# Redesigning a nanobody against a bacterial response regulator

The target is a response regulator from a Pseudomonadota bacterium, possibly one domain of a larger protein. The site combines the end of a helix with neighbouring loops and is rich in charged side chains.

Target sequence: MFEVKDNEGDKMMPSYRSVSSVPKLSIAYSSSSSRRPHNQRRLSALIVDDAPENLFLLSKILATRGIRVELAVDGAEAIQKALAGHHDFILMDMEMPVIDGYDSTKILRENGYDRPIIALTAHRQPKDHKKILAAGCVAHLTKPIDFELLFRTISKWTDVDVKDRIDLG

Starting nanobody: QVQLVESGGGLVQAGGSLRLSCAASRSMSSLFLIGWYRQAPGKQRELVADINRRGITDYADSVKGRFTIARDNAKNTAYLQMNSLKPEDTAVYYCNAKLRGGIRSKLWGQGTQVTVSS

Computed backbone of the complex, before any changes:
Amino acid sequence: MFEVKDNEGDKMMPSYRSVSSVPKLSIAYSSSSSRRPHNQRRLSALIVDDAPENLFLLSKILATRGIRVELAVDGAEAIQKALAGHHDFILMDMEMPVIDGYDSTKILRENGYDRPIIALTAHRQPKDHKKILAAGCVAHLTKPIDFELLFRTISKWTDVDVKDRIDLG
Amino acid sequence: QVQLVESGGGLVQAGGSLRLSCAASRSMSSLFLIGWYRQAPGKQRELVADINRRGITDYADSVKGRFTIARDNAKNTAYLQMNSLKPEDTAVYYCNAKLRGGIRSKLWGQGTQVTVSS
Repeated sequence: MFEVKDNEGDKMMPSYRSVSSVPKLSIAYSSSSSRRPHNQRRLSALIVDDAPENLFLLSKILATRGIRVELAVDGAEAIQKALAGHHDFILMDMEMPVIDGYDSTKILRENGYDRPIIALTAHRQPKDHKKILAAGCVAHLTKPIDFELLFRTISKWTDVDVKDRIDLG
Repeated sequence: QVQLVESGGGLVQAGGSLRLSCAASRSMSSLFLIGWYRQAPGKQRELVADINRRGITDYADSVKGRFTIARDNAKNTAYLQMNSLKPEDTAVYYCNAKLRGGIRSKLWGQGTQVTVSS
């Protein structure tokens, strides 16, 4: 549930999208162009976490639901892969060294990245939730990750029912 | 190019009900997430409820159990049923939709006033 005192992450500032704030590769809007997705098309996720055990666990769990996974071990790699790729969503660890998830998210949004970013954090305070939304995330999940809540969140933001996805056979 | 038009606001006594409608001027196939926000005087705009194309909903804690959001893609309309209304629900209610493919491409209605008298 999004309980935000100020809905700053929802600012209506069109200039953010169009201005050449950085040498831009492409408009993220066009990358969502699966015009004729077959019911066999797999969701694609970028998982960002500096702890290998978290990357491994999340990649295995998402794969059991037919989600294709790419990994990033830090914020710099996350930015590079997100802007170069065609992921349907990002799971972003917010607590990483050097470039943390807050800064990574802000940079992605400043560069026109328009897909859902779901924050993962150990912190549960209301001020953390506000900060997460202000950075540009659409939701946040607290560690340890509740997988039922994870899949409900993914399903909501990708418009695909992942909880009972069985197209893997 | 899609426009959102709200209706159904008005004055109601505490404990009463209202049903808000949000009609989209074109097909909802491009409207991924439809929801309602509200803003009381001097307050920040807050999410009330939203619903995606598959019917997955979220509600603000303050309205859970009293409000229900639904969408009718065939009629290009979303509804917010508001029951057991309280004076604290008084606000301008705005329909919001996020376009398929991106979370920054969104549409706002012009708002409809809901006033709950004690």

Residues are numbered sequentially along each chain, not by an antibody scheme. All structures and effects here are computed predictions, with no experimental confirmation.

At the start, the nanobody's first binding loop, CDR1, lays Phe32 and Leu33 against target Lys156 and Trp157. CDR2 follows the target from Arg152 to Asp161, while CDR3 reaches its Arg109 and Asp114. Each variant is made from, and compared with, the best design so far: the incumbent.

## Gly101Pro and Leu107Phe

With Gly101Pro and Leu107Phe in CDR3, computed binding goes up, and both are carried forward. Gly101's backbone hydrogen bond to target Arg115 gives way to glancing contact between the proline and target Asp114, Pro116 and Trp157. Position 107 has no steady partner either way. Proline may usefully stiffen the loop, but neither mutation is tested alone.

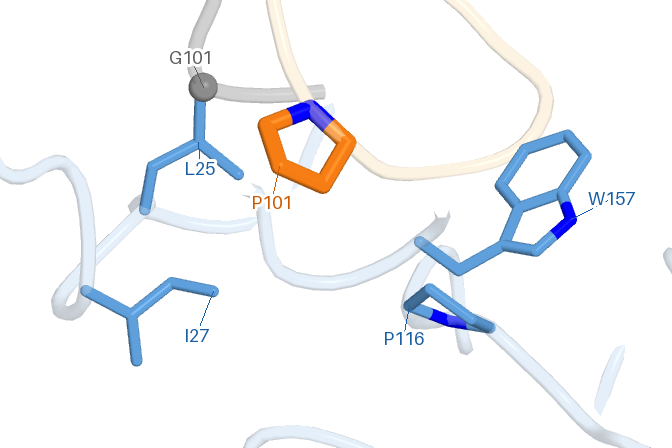
Gly101Pro near target Pro116 and Trp157, with the old binder laid onto the new pose, the old residue gray, the new orange and the target's residues blue. In every panel, a dashed line is a polar contact in that particular model; the text follows the consensus of the predictions, so the two can differ.

## Ile56Val

Ile56Val, in CDR2, is predicted to bind worse and is dropped. Isoleucine rests against target Arg152, Ser155 and Lys156, whereas valine, one carbon smaller, reaches only Lys156 in a shifted pose. The longer side chain seems to fit this helix better.

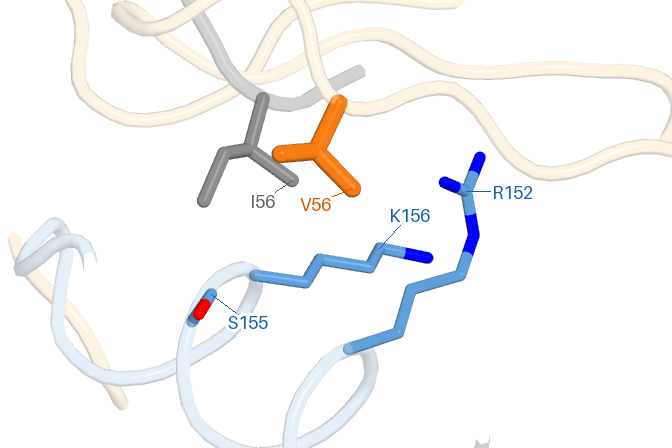
Ile56Val beside target Arg152, Ser155 and Lys156.

## Ile56Val and Ile103Gly

Pairing Ile56Val with Ile103Gly in CDR3 comes out behind in the prediction. The incumbent's Ile103 leans on target Arg109 and hydrogen-bonds to Asp114, backbone to backbone. In the variant's different pose, Gly103 only grazes that aspartate and Val56 has no lasting contact. Glycine can make the same backbone bonds in principle, so a side chain may help position them.

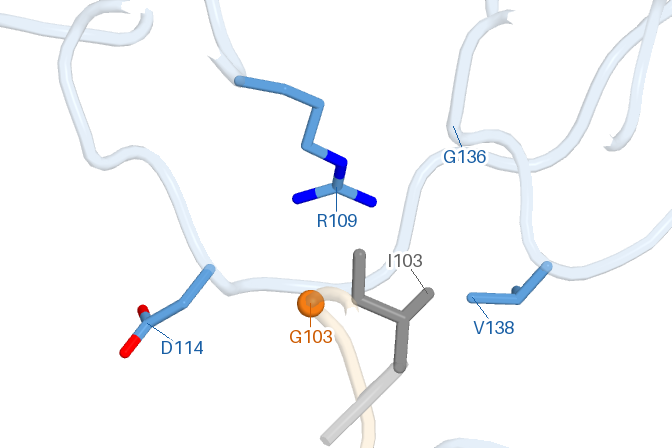
Ile103Gly with target Arg109, Asp114 and Val138.

## Ile56Val, Arg104Met and Ser105Glu

Predicted affinity is the test again for Ile56Val with the CDR3 mutations Arg104Met and Ser105Glu, and it is lower. Val56 keeps isoleucine's partners this time. Met104 holds target Asp114 but lacks arginine's hydrogen bond to the target's Gly112 backbone, and position 105 stays unengaged. Elsewhere, binder Arg54 loses its salt bridge to target Asp161, which may contribute.

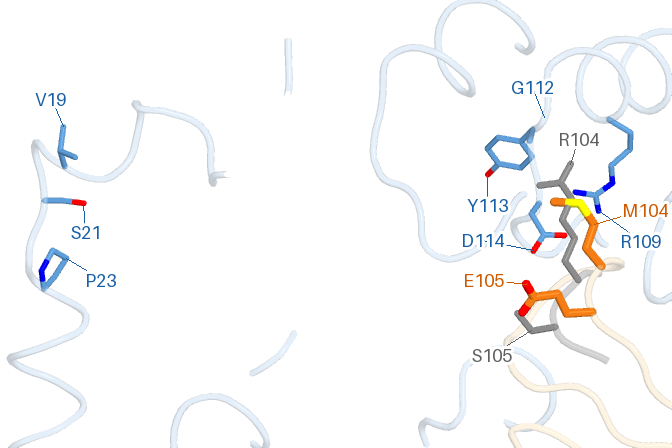
Arg104Met and Ser105Glu near target Gly112 and Asp114.

## Ile56Val and Ser105Glu

Ile56Val plus Ser105Glu is predicted to bind more weakly. Val56 loses target Ser155, and binder Ile103 and Arg104 each lose a backbone hydrogen bond to target Asp114. Glu105 finds no steady partner to compensate.

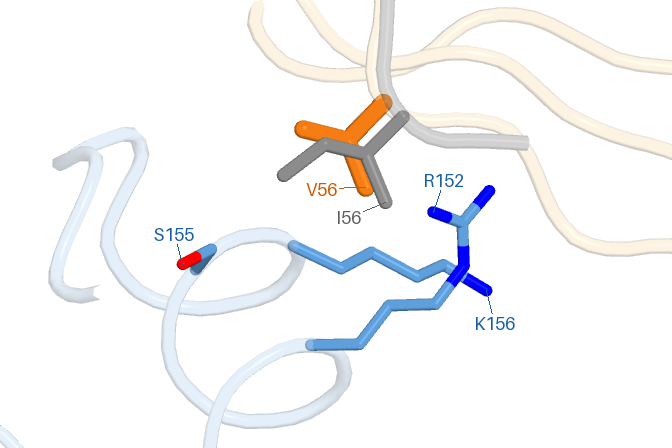
Ile56Val alongside target Arg152, Ser155 and Lys156.

## Thr57Trp, Ile103Gln and Arg104Tyr

With Thr57Trp in CDR2 and Ile103Gln and Arg104Tyr in CDR3, computed binding goes down. Trp57 keeps the backbone hydrogen bond to target Arg152 and adds packing there. However, the pose is different: Gln103 merely brushes target Asp114, and Tyr104 disengages. Losing the CDR3 backbone bonds probably outweighs the added packing.

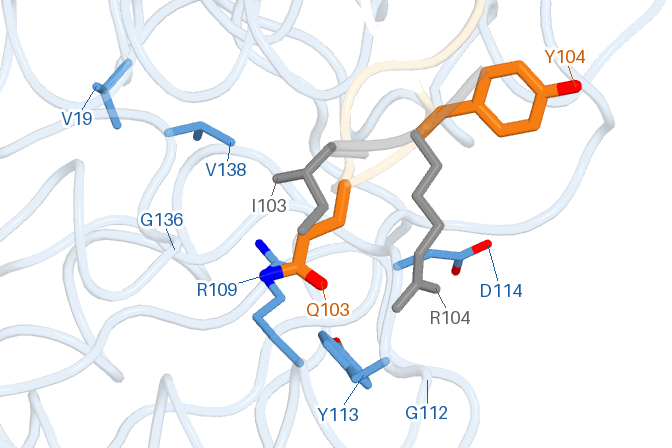
Arg104Tyr and Ile103Gln with target Arg109, Gly112 and Asp114.

## Arg104Met, Ser105Glu and Lys106Gln

The CDR3 trio Arg104Met, Ser105Glu and Lys106Gln comes out ahead in the prediction and becomes the incumbent. Met104 preserves the packing and backbone bond with target Asp114, so neither requires a positive charge. Lys106's faint contact with target Asn7 disappears, Glu105 stays free, and binder Phe32 gains contact with target Lys156.

Met104 and Glu105 appeared earlier in a losing variant. Keeping Ile56, adding Gln106, or both could account for the difference.

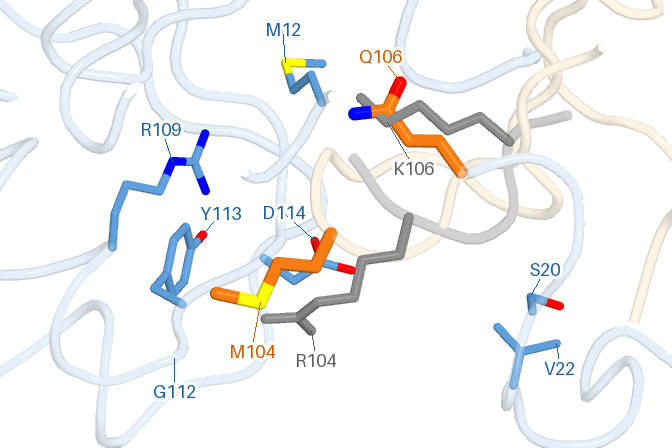
Arg104Met and Lys106Gln with target Arg109, Gly112 and Asp114.

## Asn52Gln, Ile103Tyr and Met104Tyr

For Asn52Gln in CDR2 with Ile103Tyr and Met104Tyr, predicted affinity is lower. The longer Gln52 still touches target Lys156 but loses the hydrogen bond to its backbone. Tyr103 adds packing against target Asp114 and Gly136, while Tyr104 bonds to that aspartate through its side chain instead of its backbone. In this different pose, the new contacts apparently fail to repay the lost bonds.

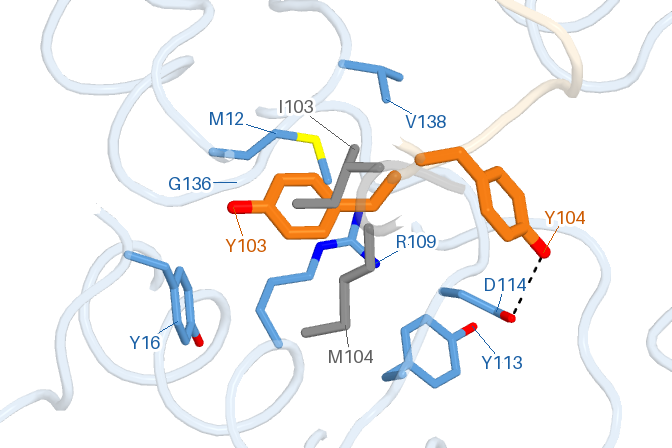
Ile103Tyr and Met104Tyr near target Arg109, Asp114 and Gly136.

## Ile34Val and Ile56Val

Combining Ile34Val in CDR1 with Ile56Val sends computed binding down. Position 34 has no steady target contact before or after. Val56 lets go of target Arg152 and Ser155, echoing the single mutation and making it the likelier cause.

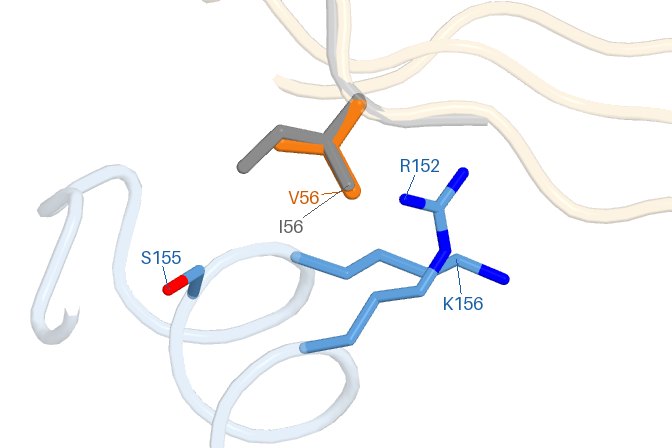
Ile56Val by target Arg152, Ser155 and Lys156, with the old binder laid onto the new pose.

## Ser30His, Thr57Arg and Pro101Ser

Ser30His, Thr57Arg and Pro101Ser, one in each loop, are together predicted to bind far worse. Position 30 stays off the target, and Arg57 retains the backbone bond to target Arg152. Ser101 settles against target Trp157, replacing proline's light, broader contact. A looser CDR3 is a plausible cause, though the three mutations cannot be separated.

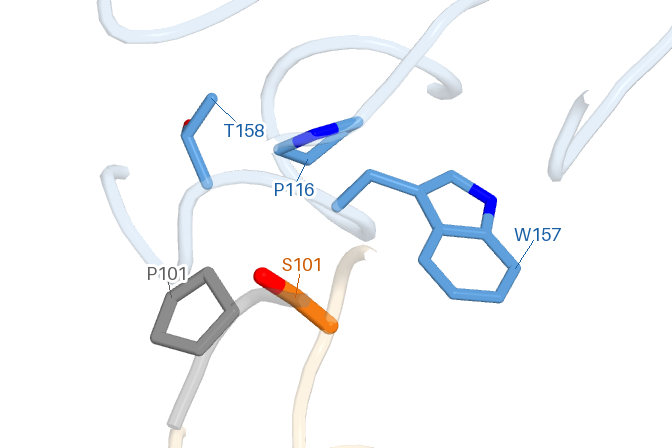
Pro101Ser with target Pro116, Trp157 and Thr158.

## Arg54His, Gly102Thr and Ile103Val

Arg54His in CDR2 with Gly102Thr and Ile103Val in CDR3 leaves predicted affinity about the same, so the incumbent stays. His54 gives up target Val160 and Asp161 but hydrogen-bonds to Asp159. Thr102 adds a hydrogen bond to target Asp114, and Val103, branched like isoleucine, keeps its predecessor's contacts. Gains and losses may cancel.

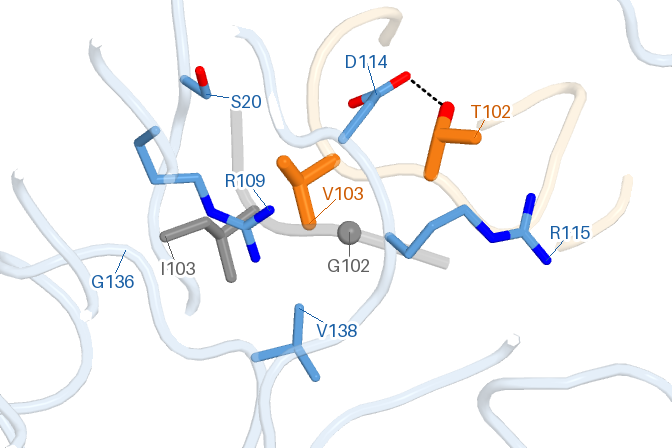
Ile103Val and Gly102Thr beside target Arg109, Asp114 and Arg115.

## Leu33Glu

Leu33Glu, in CDR1, comes out far behind in the prediction. Leucine lies against target Trp157, but with glutamate the nanobody cannot be placed reliably, so its new contacts are unknown. The likely problem is a charged group, costly to strip of water, replacing a hydrophobic partner for the aromatic ring.

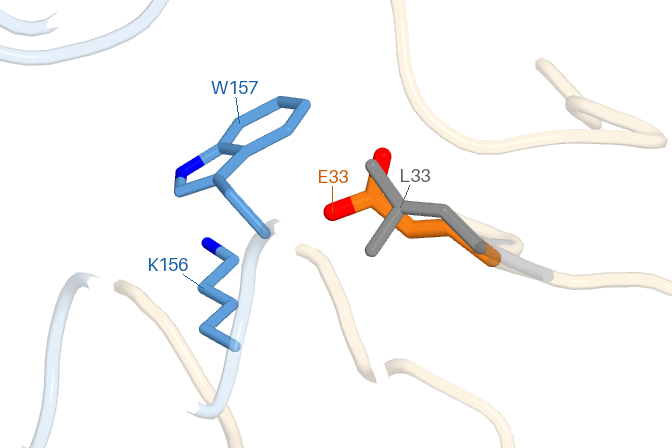
Leu33Glu with target Lys156 and Trp157.

## Ile103Pro, Met104Lys and Phe107Leu

Changing CDR3 by Ile103Pro, Met104Lys and Phe107Leu lowers computed binding. Pro103 still meets target Arg109, which Lys104 only skims, but both positions lose their backbone bonds to target Asp114. Position 107 remains out of contact. Proline has no backbone NH to donate, which could disrupt the pairing.

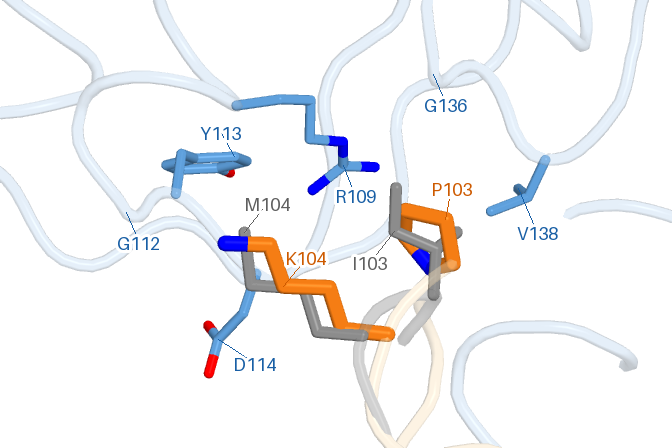
Ile103Pro and Met104Lys near target Arg109 and Asp114.

## Ser30Arg and Ile56Val

Ser30Arg in CDR1 with Ile56Val is predicted to bind more weakly. Even the long Arg30 finds no steady partner, and Val56 loses target Arg152. Binder Phe32 and Asn52 also stop packing against target Lys156, although binder Leu33 moves onto it.

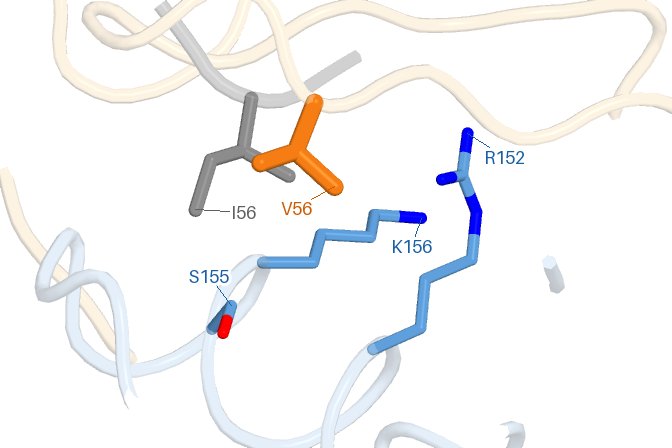
Ile56Val facing target Arg152, Ser155 and Lys156.

## Leu99Phe, Pro101Ile and Glu105Gln

With Leu99Phe, Pro101Ile and Glu105Gln in CDR3, computed binding drops sharply. Ile101 sits against target Pro116 and Trp157 more firmly than proline, while positions 99 and 105 remain unengaged. As the pose shifts, binder Ile103 loses target Arg109. Loop shape may matter more here than added packing.

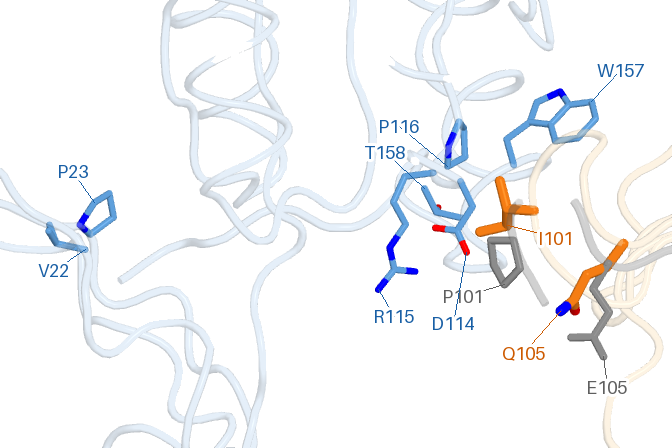
Pro101Ile and Glu105Gln with target Asp114, Pro116 and Trp157.

## Ile56Val

Made alone on the present incumbent, Ile56Val again gives lower predicted affinity. Valine keeps target Arg152 and Lys156 but loses Ser155, and the pose is different. Every variant carrying it has fallen behind, including one that kept all of isoleucine's partners, so the extra carbon probably improves closeness of fit rather than securing one particular contact.

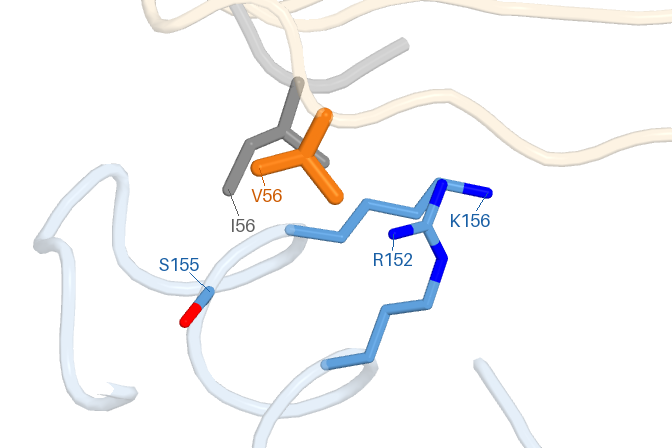
Ile56Val next to target Arg152, Ser155 and Lys156.

## Pro101Tyr

Pro101Tyr, alone in CDR3, is predicted to bind far worse. Tyrosine only grazes target Asp114 and Arg115, giving up proline's light touch on target Pro116, Trp157 and Thr158. Binder Ile103 also loses target Arg109. Serine, isoleucine and tyrosine differ widely, yet all accompany large losses here, which points to proline's backbone constraint.

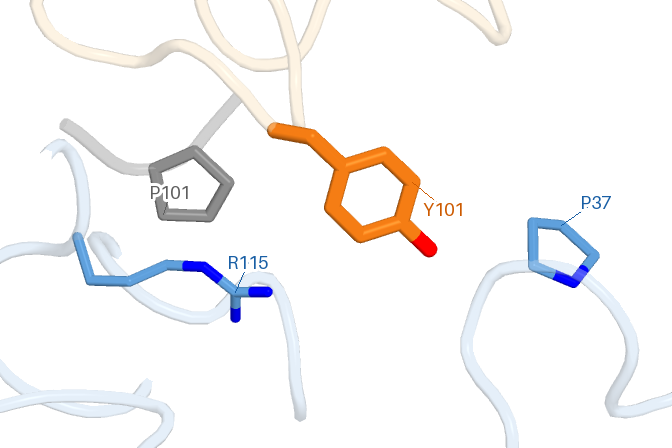
Pro101Tyr near target Pro37 and Arg115, with the old binder laid onto the new pose.

## Leu99Pro

Leu99Pro, in CDR3, is predicted to bind more tightly and is kept. Neither residue makes steady contact with the target, so contacts at this position do not explain the gain. The pose is different, and proline may favor a loop shape that suits the site.

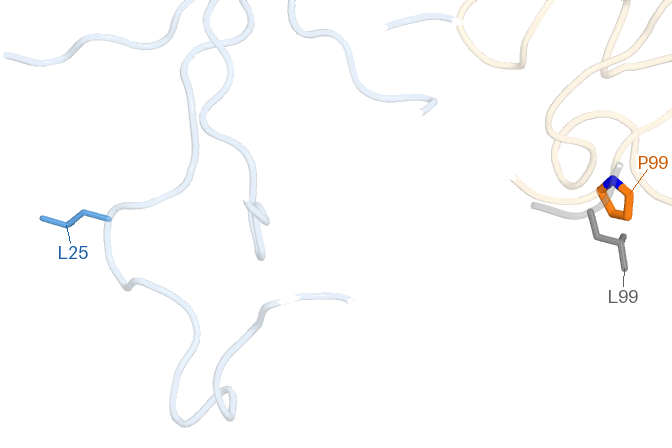
Leu99Pro with target Leu25.

## The resulting nanobody

The best design carries Leu99Pro, Gly101Pro, Arg104Met, Ser105Glu, Lys106Gln and Leu107Phe, all in CDR3. It is predicted to bind far better than the start, with a confidently modelled interface.

Final sequence: QVQLVESGGGLVQAGGSLRLSCAASRSMSSLFLIGWYRQAPGKQRELVADINRRGITDYADSVKGRFTIARDNAKNTAYLQMNSLKPEDTAVYYCNAKPRPGIMEQFWGQGTQVTVSS

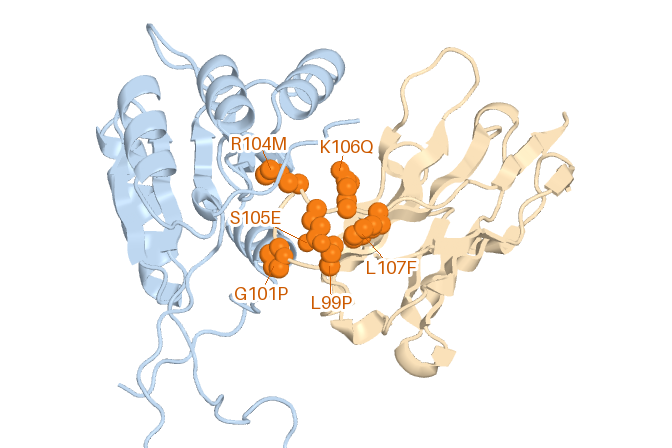
The whole final complex, with the target pale blue, the binder pale orange and side chains that differ from the start as orange spheres.

## What this target wants from a binder

Around the target helix, the predictions favor hydrophobic contact surrounded by complementary charges. Binder Phe32 and Leu33 cover target Trp157, and binder Ile56 spans target Arg152, Ser155 and Lys156. The binder's Asp50 and Asp58 form salt bridges with that lysine, its Arg53 and Arg54 pair with target Asp159, and its Asn52 hydrogen-bonds to the helix backbone. Of these, only Leu33 and Ile56 are tested by single mutations.

In CDR3, the predictions favor prolines at 99 and 101, probably for shape, and a backbone at 103 and 104 that bonds to target Asp114. A branched hydrophobic side chain at 103 suits target Arg109, and methionine serves at 104.

They argue against a negative charge at binder position 33, trimming Ile56 to valine and replacing Pro101. Glycine, glutamine, tyrosine and proline at 103 also appear only in losing variants, though always with other mutations. Extra contacts alone are a poor guide to predicted affinity, especially when they displace existing backbone hydrogen bonds.